# Reading a nanobody's interface with a DUF924 protein

The target is a bacterial DUF924 domain-containing protein.

Target sequence: MADPVEVLDFWLGEVGPAGWYAGGDELDAEVRQRFAEAWQAALGGGLEHWVEGTVATLAYIVLTDQMPRNMFRGTAEAFASDPLALAAARAALAAGWDMNAPEPERQFFYMPFEHSENAEDQALAVQLMTERLASDPEMALHARAHQAIIARFGRFPSRNDALGRETTPDEAVFLAEGGYGAVVRSLGG

Starting nanobody sequence: EVQLVESGGGLVQAGGSLRLFCAASGFPLGDYYVAWLRQAPGKRREWVALISIFSKAYYADSVKDRFTISRDNAKNTVSLQMNSLKPEDTAIYFCARAEEGAINLWGQGTQVTVSS

Computed backbone of the complex, before any changes:
């Protein structure tokens, strides 16, 4: 079963921005092959001891927040461990572990808040991305785009099919008009 | 019909330059991350460059300082300027659109051949 160093060596060293922002089926298959067992252990409560210090907590958040989105793209499982990632991110903030990580990897401590359908978590994500990822102001624009969607709909409409949620007429119009990418561009740098 | 079309490939001598273009039709390319990837004979496809919605650029180490990715949203295009070309840059070059961390549209590819 993978350990924290293996998770980070892969995600930060092998994958990098190309896979973070422009991944594909080959990356998704490799993530499943290498990390699905560790993810199942996390989901079952077996990896809470990883939430200790900067490195292991970052690995836990990547495993529970990022990798399921690759492994289970288009299904409810992609989001199943989000509560675990969110709890670990709160622990990291309380302990100050996030600030020991450099940019760009520091961003992953904040992604669970950005992925939350809770308005207070969204506000925190915007604050953290603005204040603690200053070398990349685009991160704050992405956080503001997420926040705008939650402010408007109370949820992310792009997840509705995966989660078996009925899409409202207003959400259908939003998705048809370009969805997330259109919001990001409208907020414009 | 949504599509991406690459152009600008061809034969060039080592040390020379080429500029590739990726033109989108049927959708506004400015809403998306755009990547250039390449596939050399007998090798798996590898990424080359990536440009964010706000034009932040990322490069593979092998092309850093020689290649420049840029976007022109008014023309609905992304381009790749390739300078100081080497024989190992010989490949089919593809552009790809990405959304929410994943490629979801590919171009047909354009051949670049660098003679020694």

All structures and binding effects described here are computed predictions, and none has been measured.

## CDR3 and the target's loops

Trial 1 introduces P28E, A98K and I103H into the nanobody (numbered sequentially), and the set is computed to be strongly unfavorable. Each trial is compared with the reference, the best design so far, which here is the starting sequence.

In that design, A98 and I103 of CDR3 rest against target A22, and the backbone of I103 hydrogen bonds to the backbone of target G23. P28 in CDR1 only grazes target R185. The mutant cannot be placed reliably on the target, so it offers no new contacts to inspect. A long, charged lysine may fit poorly where alanine sat, but the three effects cannot be separated.

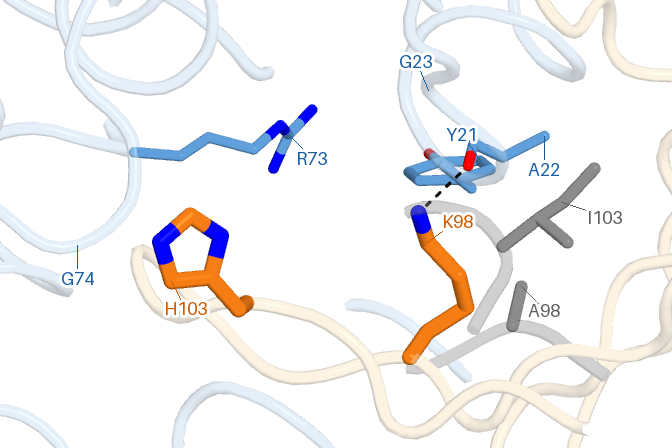
Nanobody mutations A98K and I103H near target A22, G23 and R73, with old side chains in gray, new ones in orange and target residues in blue. The close-ups each come from a single predicted structure, whose polar contacts are dashed; the text follows the consensus of the predictions, so the two can differ.

Trial 2 makes one CDR3 mutation, E99S, which is also computed to be strongly unfavorable. Glutamate makes only a glancing contact with target G178, and serine finds no lasting partner. Elsewhere, nanobody D31 loses contact with target G181 and nanobody F54 loses its backbone hydrogen bond to target E138, while framework residue R45 gains a backbone hydrogen bond to target E26. These scattered changes suggest that a residue with little direct contact can influence how the whole nanobody sits.

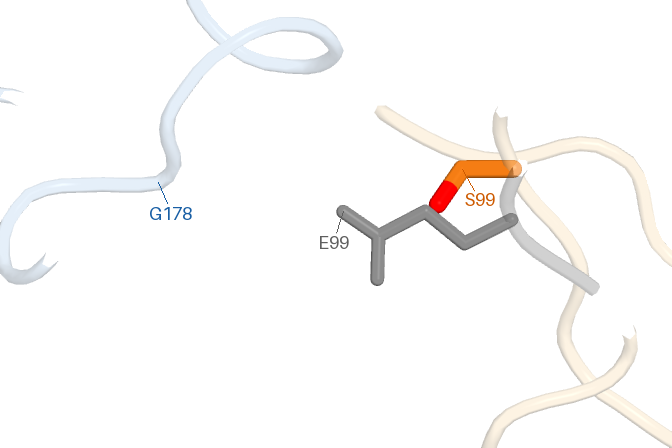
The nanobody's E99S mutation beside target G178.

## The surface around target Y21 and E138

In trial 3, Y33F in CDR1 is computed to be favorable, and the mutant becomes the reference. The tyrosine lies against target Y21 and hydrogen bonds to target H142. Phenylalanine lacks the hydroxyl and gives up that bond, but its ring contacts both Y21 and H142. Ring packing appears to matter more here than the polar interaction, perhaps because a partly buried hydroxyl does not recover the cost of leaving water.

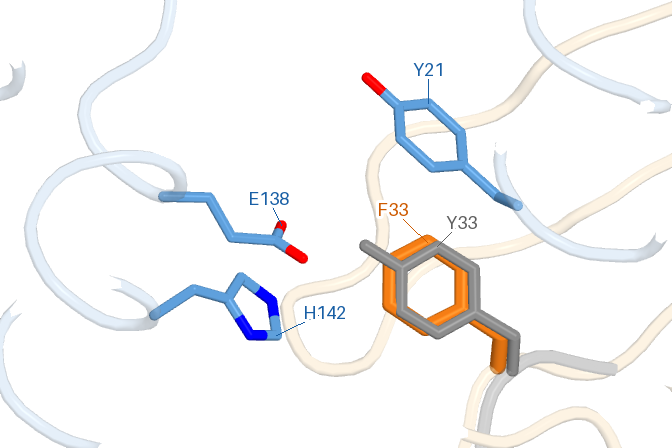
Y33F in the nanobody, with target Y21, E138 and H142.

Trial 4 combines F54L in CDR2 with A98G and G101N in CDR3, and the result is computed to be highly unfavorable. In the reference, F54 nestles among target E138, L141, V184 and G188, A98 touches target A22, and G101 forms a backbone-to-backbone hydrogen bond with target G23.

No dependable binding arrangement emerges for the mutant. Removing the methyl group at 98 could cost packing, and asparagine may be harder than glycine to accommodate where the two backbones meet. Neither possibility is tested alone, nor is the leucine.

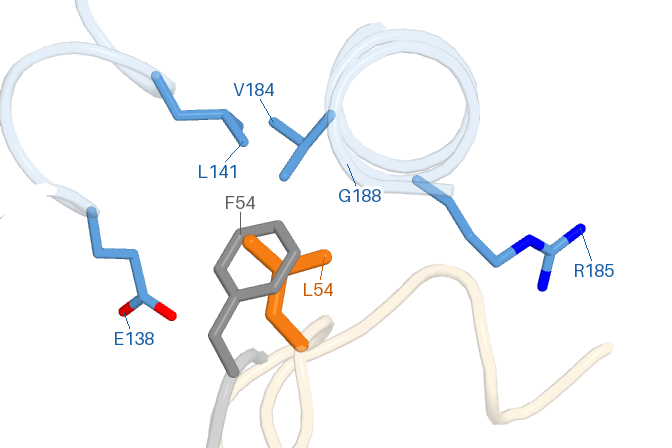
The nanobody's F54L mutation among target E138, L141, V184, R185 and G188.

Y58D, the only mutation in trial 5, is computed to be unfavorable by a wide margin. This CDR2 tyrosine lies against target P17 and Y21, whereas aspartate just brushes P17 and no longer reaches Y21. Proline and tyrosine rings offer broad surfaces that suit an aromatic partner. A short carboxylate probably covers them poorly, and neither supplies a positive charge to balance it.

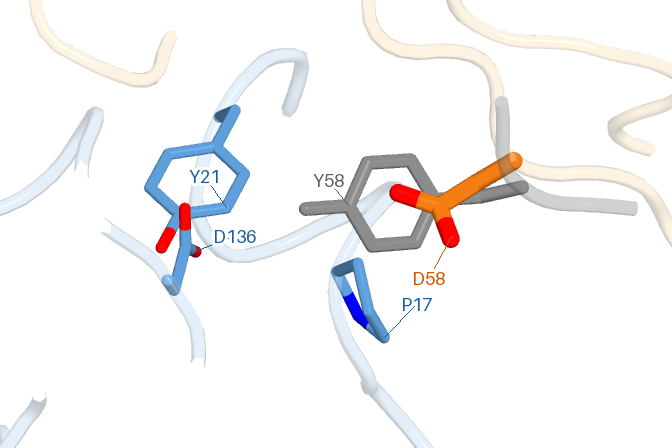
Y58D in the nanobody, next to target P17, Y21 and D136.

Trial 6 brings together the reversion F33Y, F54Y and the CDR3 mutation E100D, a combination computed to be strongly unfavorable. The restored Y33 still contacts target Y21 and H142 and now hydrogen bonds to target E138. Y54 keeps its contacts with target E138 and L141 and adds a backbone hydrogen bond to E138, but loses target V184 and G188. Where E100 rested against target Y180, D100 only skims Y180 and H146.

The backbone bond between nanobody I103 and target G23 also disappears. The new hydrogen bonds seem not to offset these losses, although no single mutation can be blamed.

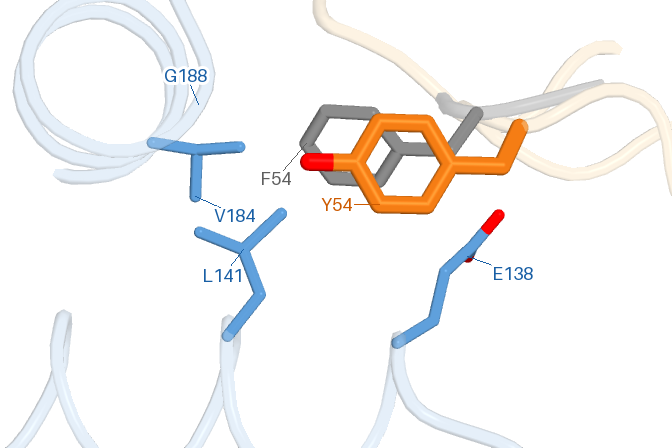
The nanobody's F54Y mutation with target E138, L141, V184 and G188.

## The target stretch from P17 to G23

For trial 7, I103G is computed to be very unfavorable. The isoleucine uses its side chain to contact target A22 and its backbone to bond with target G23. Glycine could in principle make the same backbone bond, yet the mutant's position on the target is uncertain. A plausible inference is that the side chain both supplies nonpolar contact and restrains CDR3 in a shape that presents its backbone to the target.

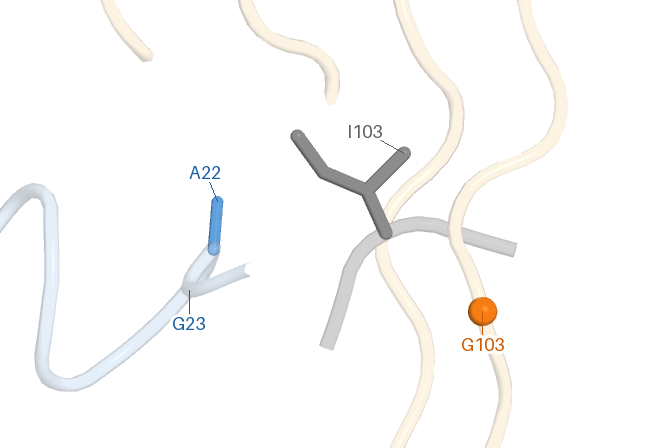
I103G near target A22 and G23, with the mutant nanobody overlaid on the reference's pose.

Trial 8 joins F33Y with S52H and Y58I in CDR2, and is computed to be strongly unfavorable. In the reference, F33 and Y58 both touch target Y21, while S52 hydrogen bonds to target E138. The mutant yields no trustworthy complex. Histidine may be too bulky for the serine's place, and isoleucine lacks tyrosine's flat face, but these remain conjectures. F33Y also undoes the gain of trial 3. The reference still carries Y33F alone.

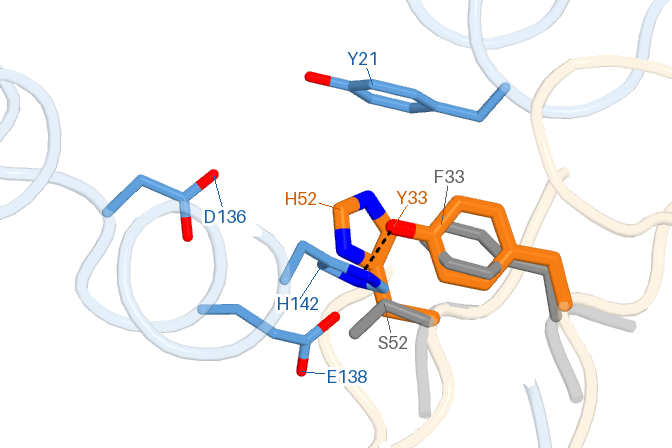
Nanobody mutations F33Y and S52H, with target Y21, D136, E138 and H142.

## CDR1, CDR2 and the helices bearing target E138 and R185

Trial 9 pairs D31W in CDR1 with I53S in CDR2. The pair is computed to be favorable, and both join Y33F in the reference.

D31 contacts target G181 and forms a salt bridge with target R185. Tryptophan gives up the charge pairing but spreads across target E177, G178, G181, A182 and R185. Glycine and alanine leave the target's backbone exposed, which probably lets a large, flat ring lie close. At nanobody position 53, isoleucine's contact with target V184 gives way to a backbone hydrogen bond with target R185. The tryptophan's wider footprint is an appealing explanation, but the gain belongs to the pair.

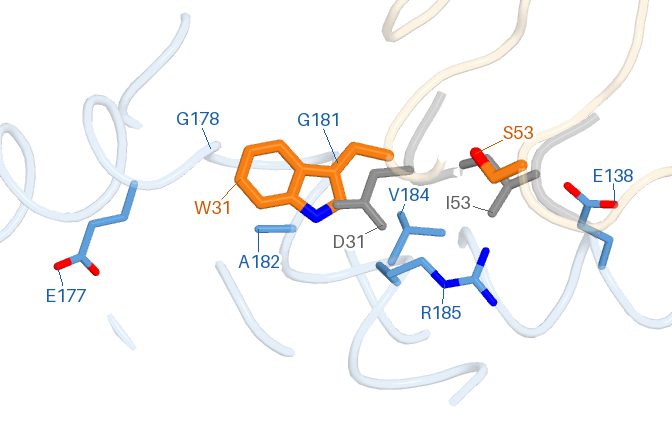
D31W and I53S in the nanobody, facing target E177, G178, G181, A182, V184 and R185.

In trial 10, F33M, S52D and F54G together are computed to be highly unfavorable. They remove the ring that meets target Y21 and H142, the hydroxyl that can bond to target E138, and the ring that spans target E138, L141, V184, R185 and G188. The mutant's binding geometry is unresolved. One reasonable suspicion is that aspartate at 52 repels the nearby target glutamate, though the lost rings could also contribute.

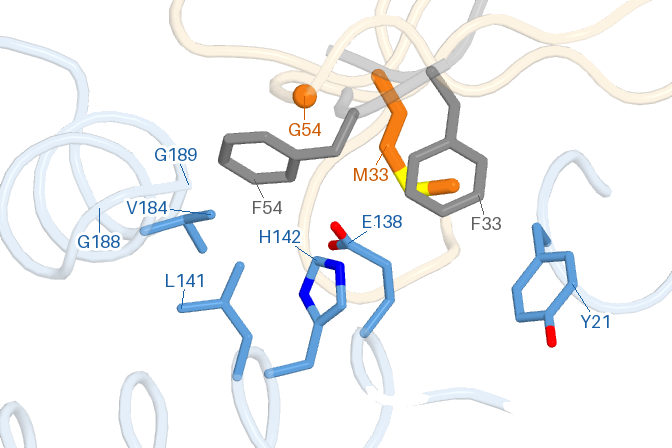
Nanobody mutations F54G and F33M, with target Y21, E138, L141, H142 and V184.

Trial 11 shortens two side chains through F54A and E100D, and the effect is computed to be strongly unfavorable. In the reference, F54 bridges the helices bearing target E138 and V184, while E100 leans against target Y180. Trimming both could weaken separate parts of the interface at once, but the predicted complex is too uncertain to show this or to say which mutation matters more.

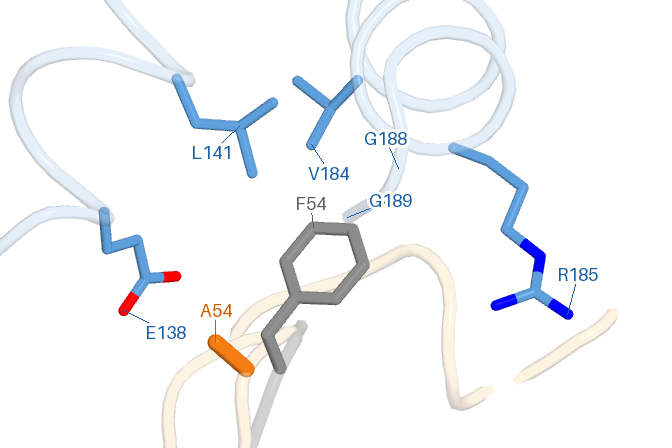
F54A in the nanobody, near target E138, L141, V184, R185 and G188.

Trial 12 consists of A35S in CDR1 with L50I and K56N in CDR2, and it too is computed to be very unfavorable. A35 has marginal contact with target A22, L50 sits against target Y21, and K56 forms a salt bridge with target D136. The mutant settles into no reliable arrangement. Neutral asparagine cannot preserve the salt bridge, and isoleucine branches closer to the backbone than leucine, so lost charge and altered shape are both possible causes.

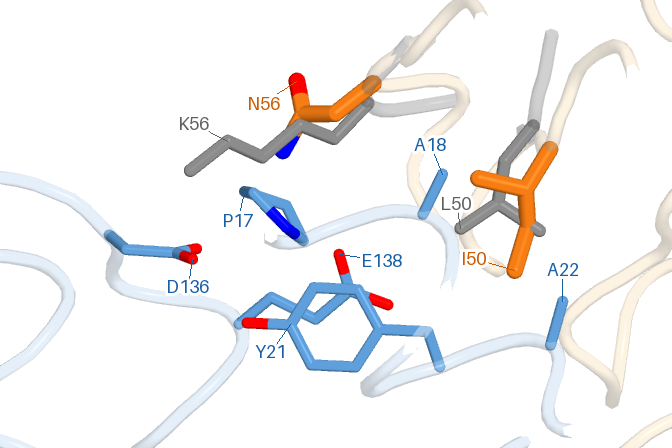
Nanobody mutations L50I and K56N, with target P17, A18, Y21 and D136.

Trial 13 combines the reversion S53I with F54A and I103V. This set is computed to be favorable and gives a new reference, which retains W31 and F33.

The restored I53 exchanges serine's backbone bond to target R185 for packing against target V184 and R185. A54 loses most of phenylalanine's reach, but stays against target E138 and forms a backbone hydrogen bond to it. V103 preserves both the contact with target A22 and the backbone bond with target G23. Although unchanged, nanobody E100 leaves target Y180 and hydrogen bonds to target S158 and, through its backbone, to target R73.

F54A thus appears in a losing combination in trial 11 and a winning one here. A ring at 54 is evidently dispensable in some settings, possibly because isoleucine at 53 covers part of the same surface. None of the three mutations can take sole credit.

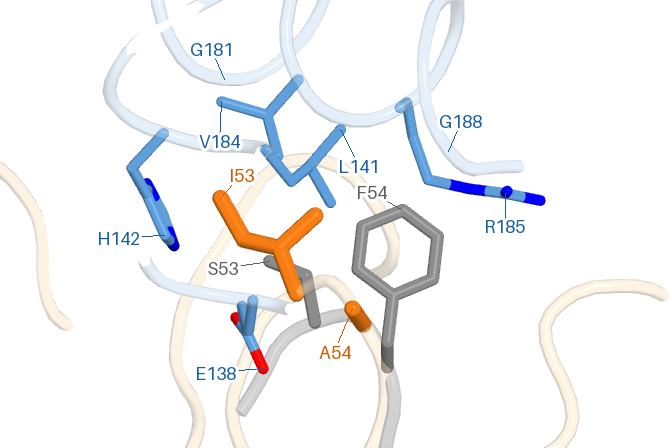
F54A and S53I in the nanobody, among target E138, L141, H142, V184 and R185.

## CDR3 beside target R73

Trial 14 tests E100D alone, which is computed to be about neutral, so the reference keeps E100. Aspartate retains the backbone hydrogen bond to target R73 but loses the bond to target S158, presumably because it is shorter. The S158 bond therefore seems to contribute little. This result does not establish that E100D is harmless in trials 6 and 11, where the glutamate it replaces contacts target Y180 instead.

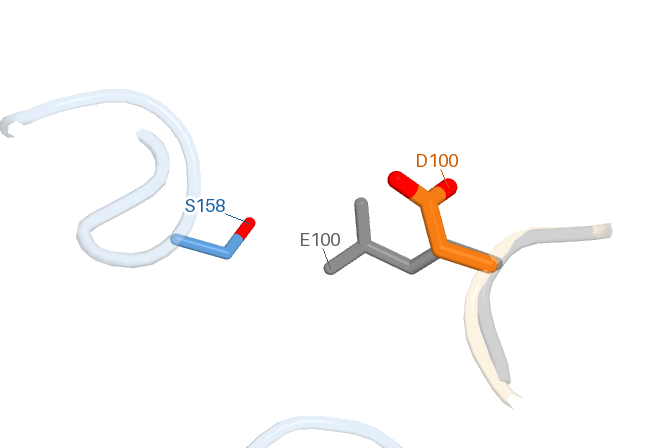
The nanobody's E100D mutation beside target S158.

In trial 15, G101V and A102R are computed to be strongly unfavorable as a pair. G101 bonds backbone to backbone with target G23, and A102 fits against target R73. The mutant cannot be positioned with any certainty. Valine may crowd or distort the backbone pairing, and arginine would bring bulk and positive charge close to the target's own arginine. Either effect, or both, could account for the result.

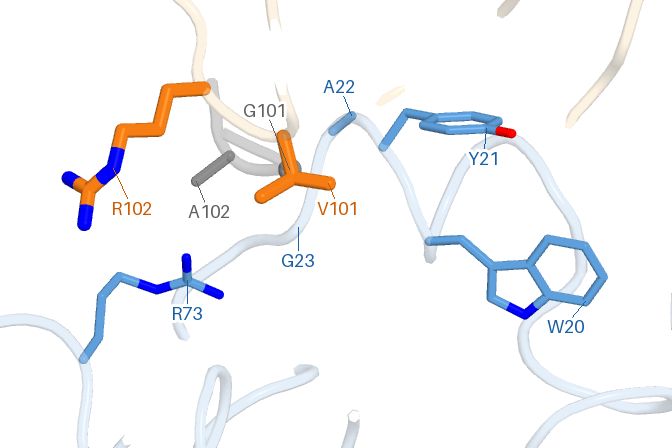
Nanobody mutations G101V and A102R, with target W20, Y21, A22, G23 and R73.

## The interface as a whole

The best design is the reference from trial 13, which differs from the start by D31W, Y33F, F54A and I103V. Together these mutations are computed to be strongly favorable, and the interface is predicted with confidence.

Final nanobody sequence: EVQLVESGGGLVQAGGSLRLFCAASGFPLGWYFVAWLRQAPGKRREWVALISIASKAYYADSVKDRFTISRDNAKNTVSLQMNSLKPEDTAIYFCARAEEGAVNLWGQGTQVTVSS

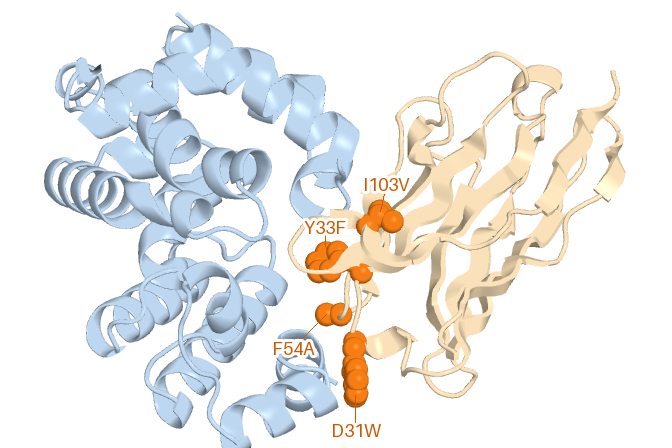
The final complex, with the target in pale blue, the nanobody in pale orange and the side chains that differ from the start as orange spheres.

Against this target, the predictions favor aromatic side chains at nanobody positions 33 and 58, around target Y21, with phenylalanine preferred over tyrosine at 33. They also favor designs with tryptophan at 31, across the surface from target E177 to R185, although that mutation is never tested alone. Position 54 can be as small as alanine when accompanied by I53 and V103. The best design keeps a small hydrogen bond donor at 52 for target E138 and a positive charge at 56 for target D136.

In CDR3, the predictions favor backbone pairing with target G23, supported by a branched nonpolar residue such as valine or isoleucine at 103. The best design retains A98, G101 and A102, and accepts either acidic residue at 100.

The clearest mutations to avoid are E99S, Y58D and I103G, each of which alone is predicted to weaken binding greatly. Bulky or charged replacements at 52, 98, 101 and 102 also look risky, though that evidence comes only from combined mutations.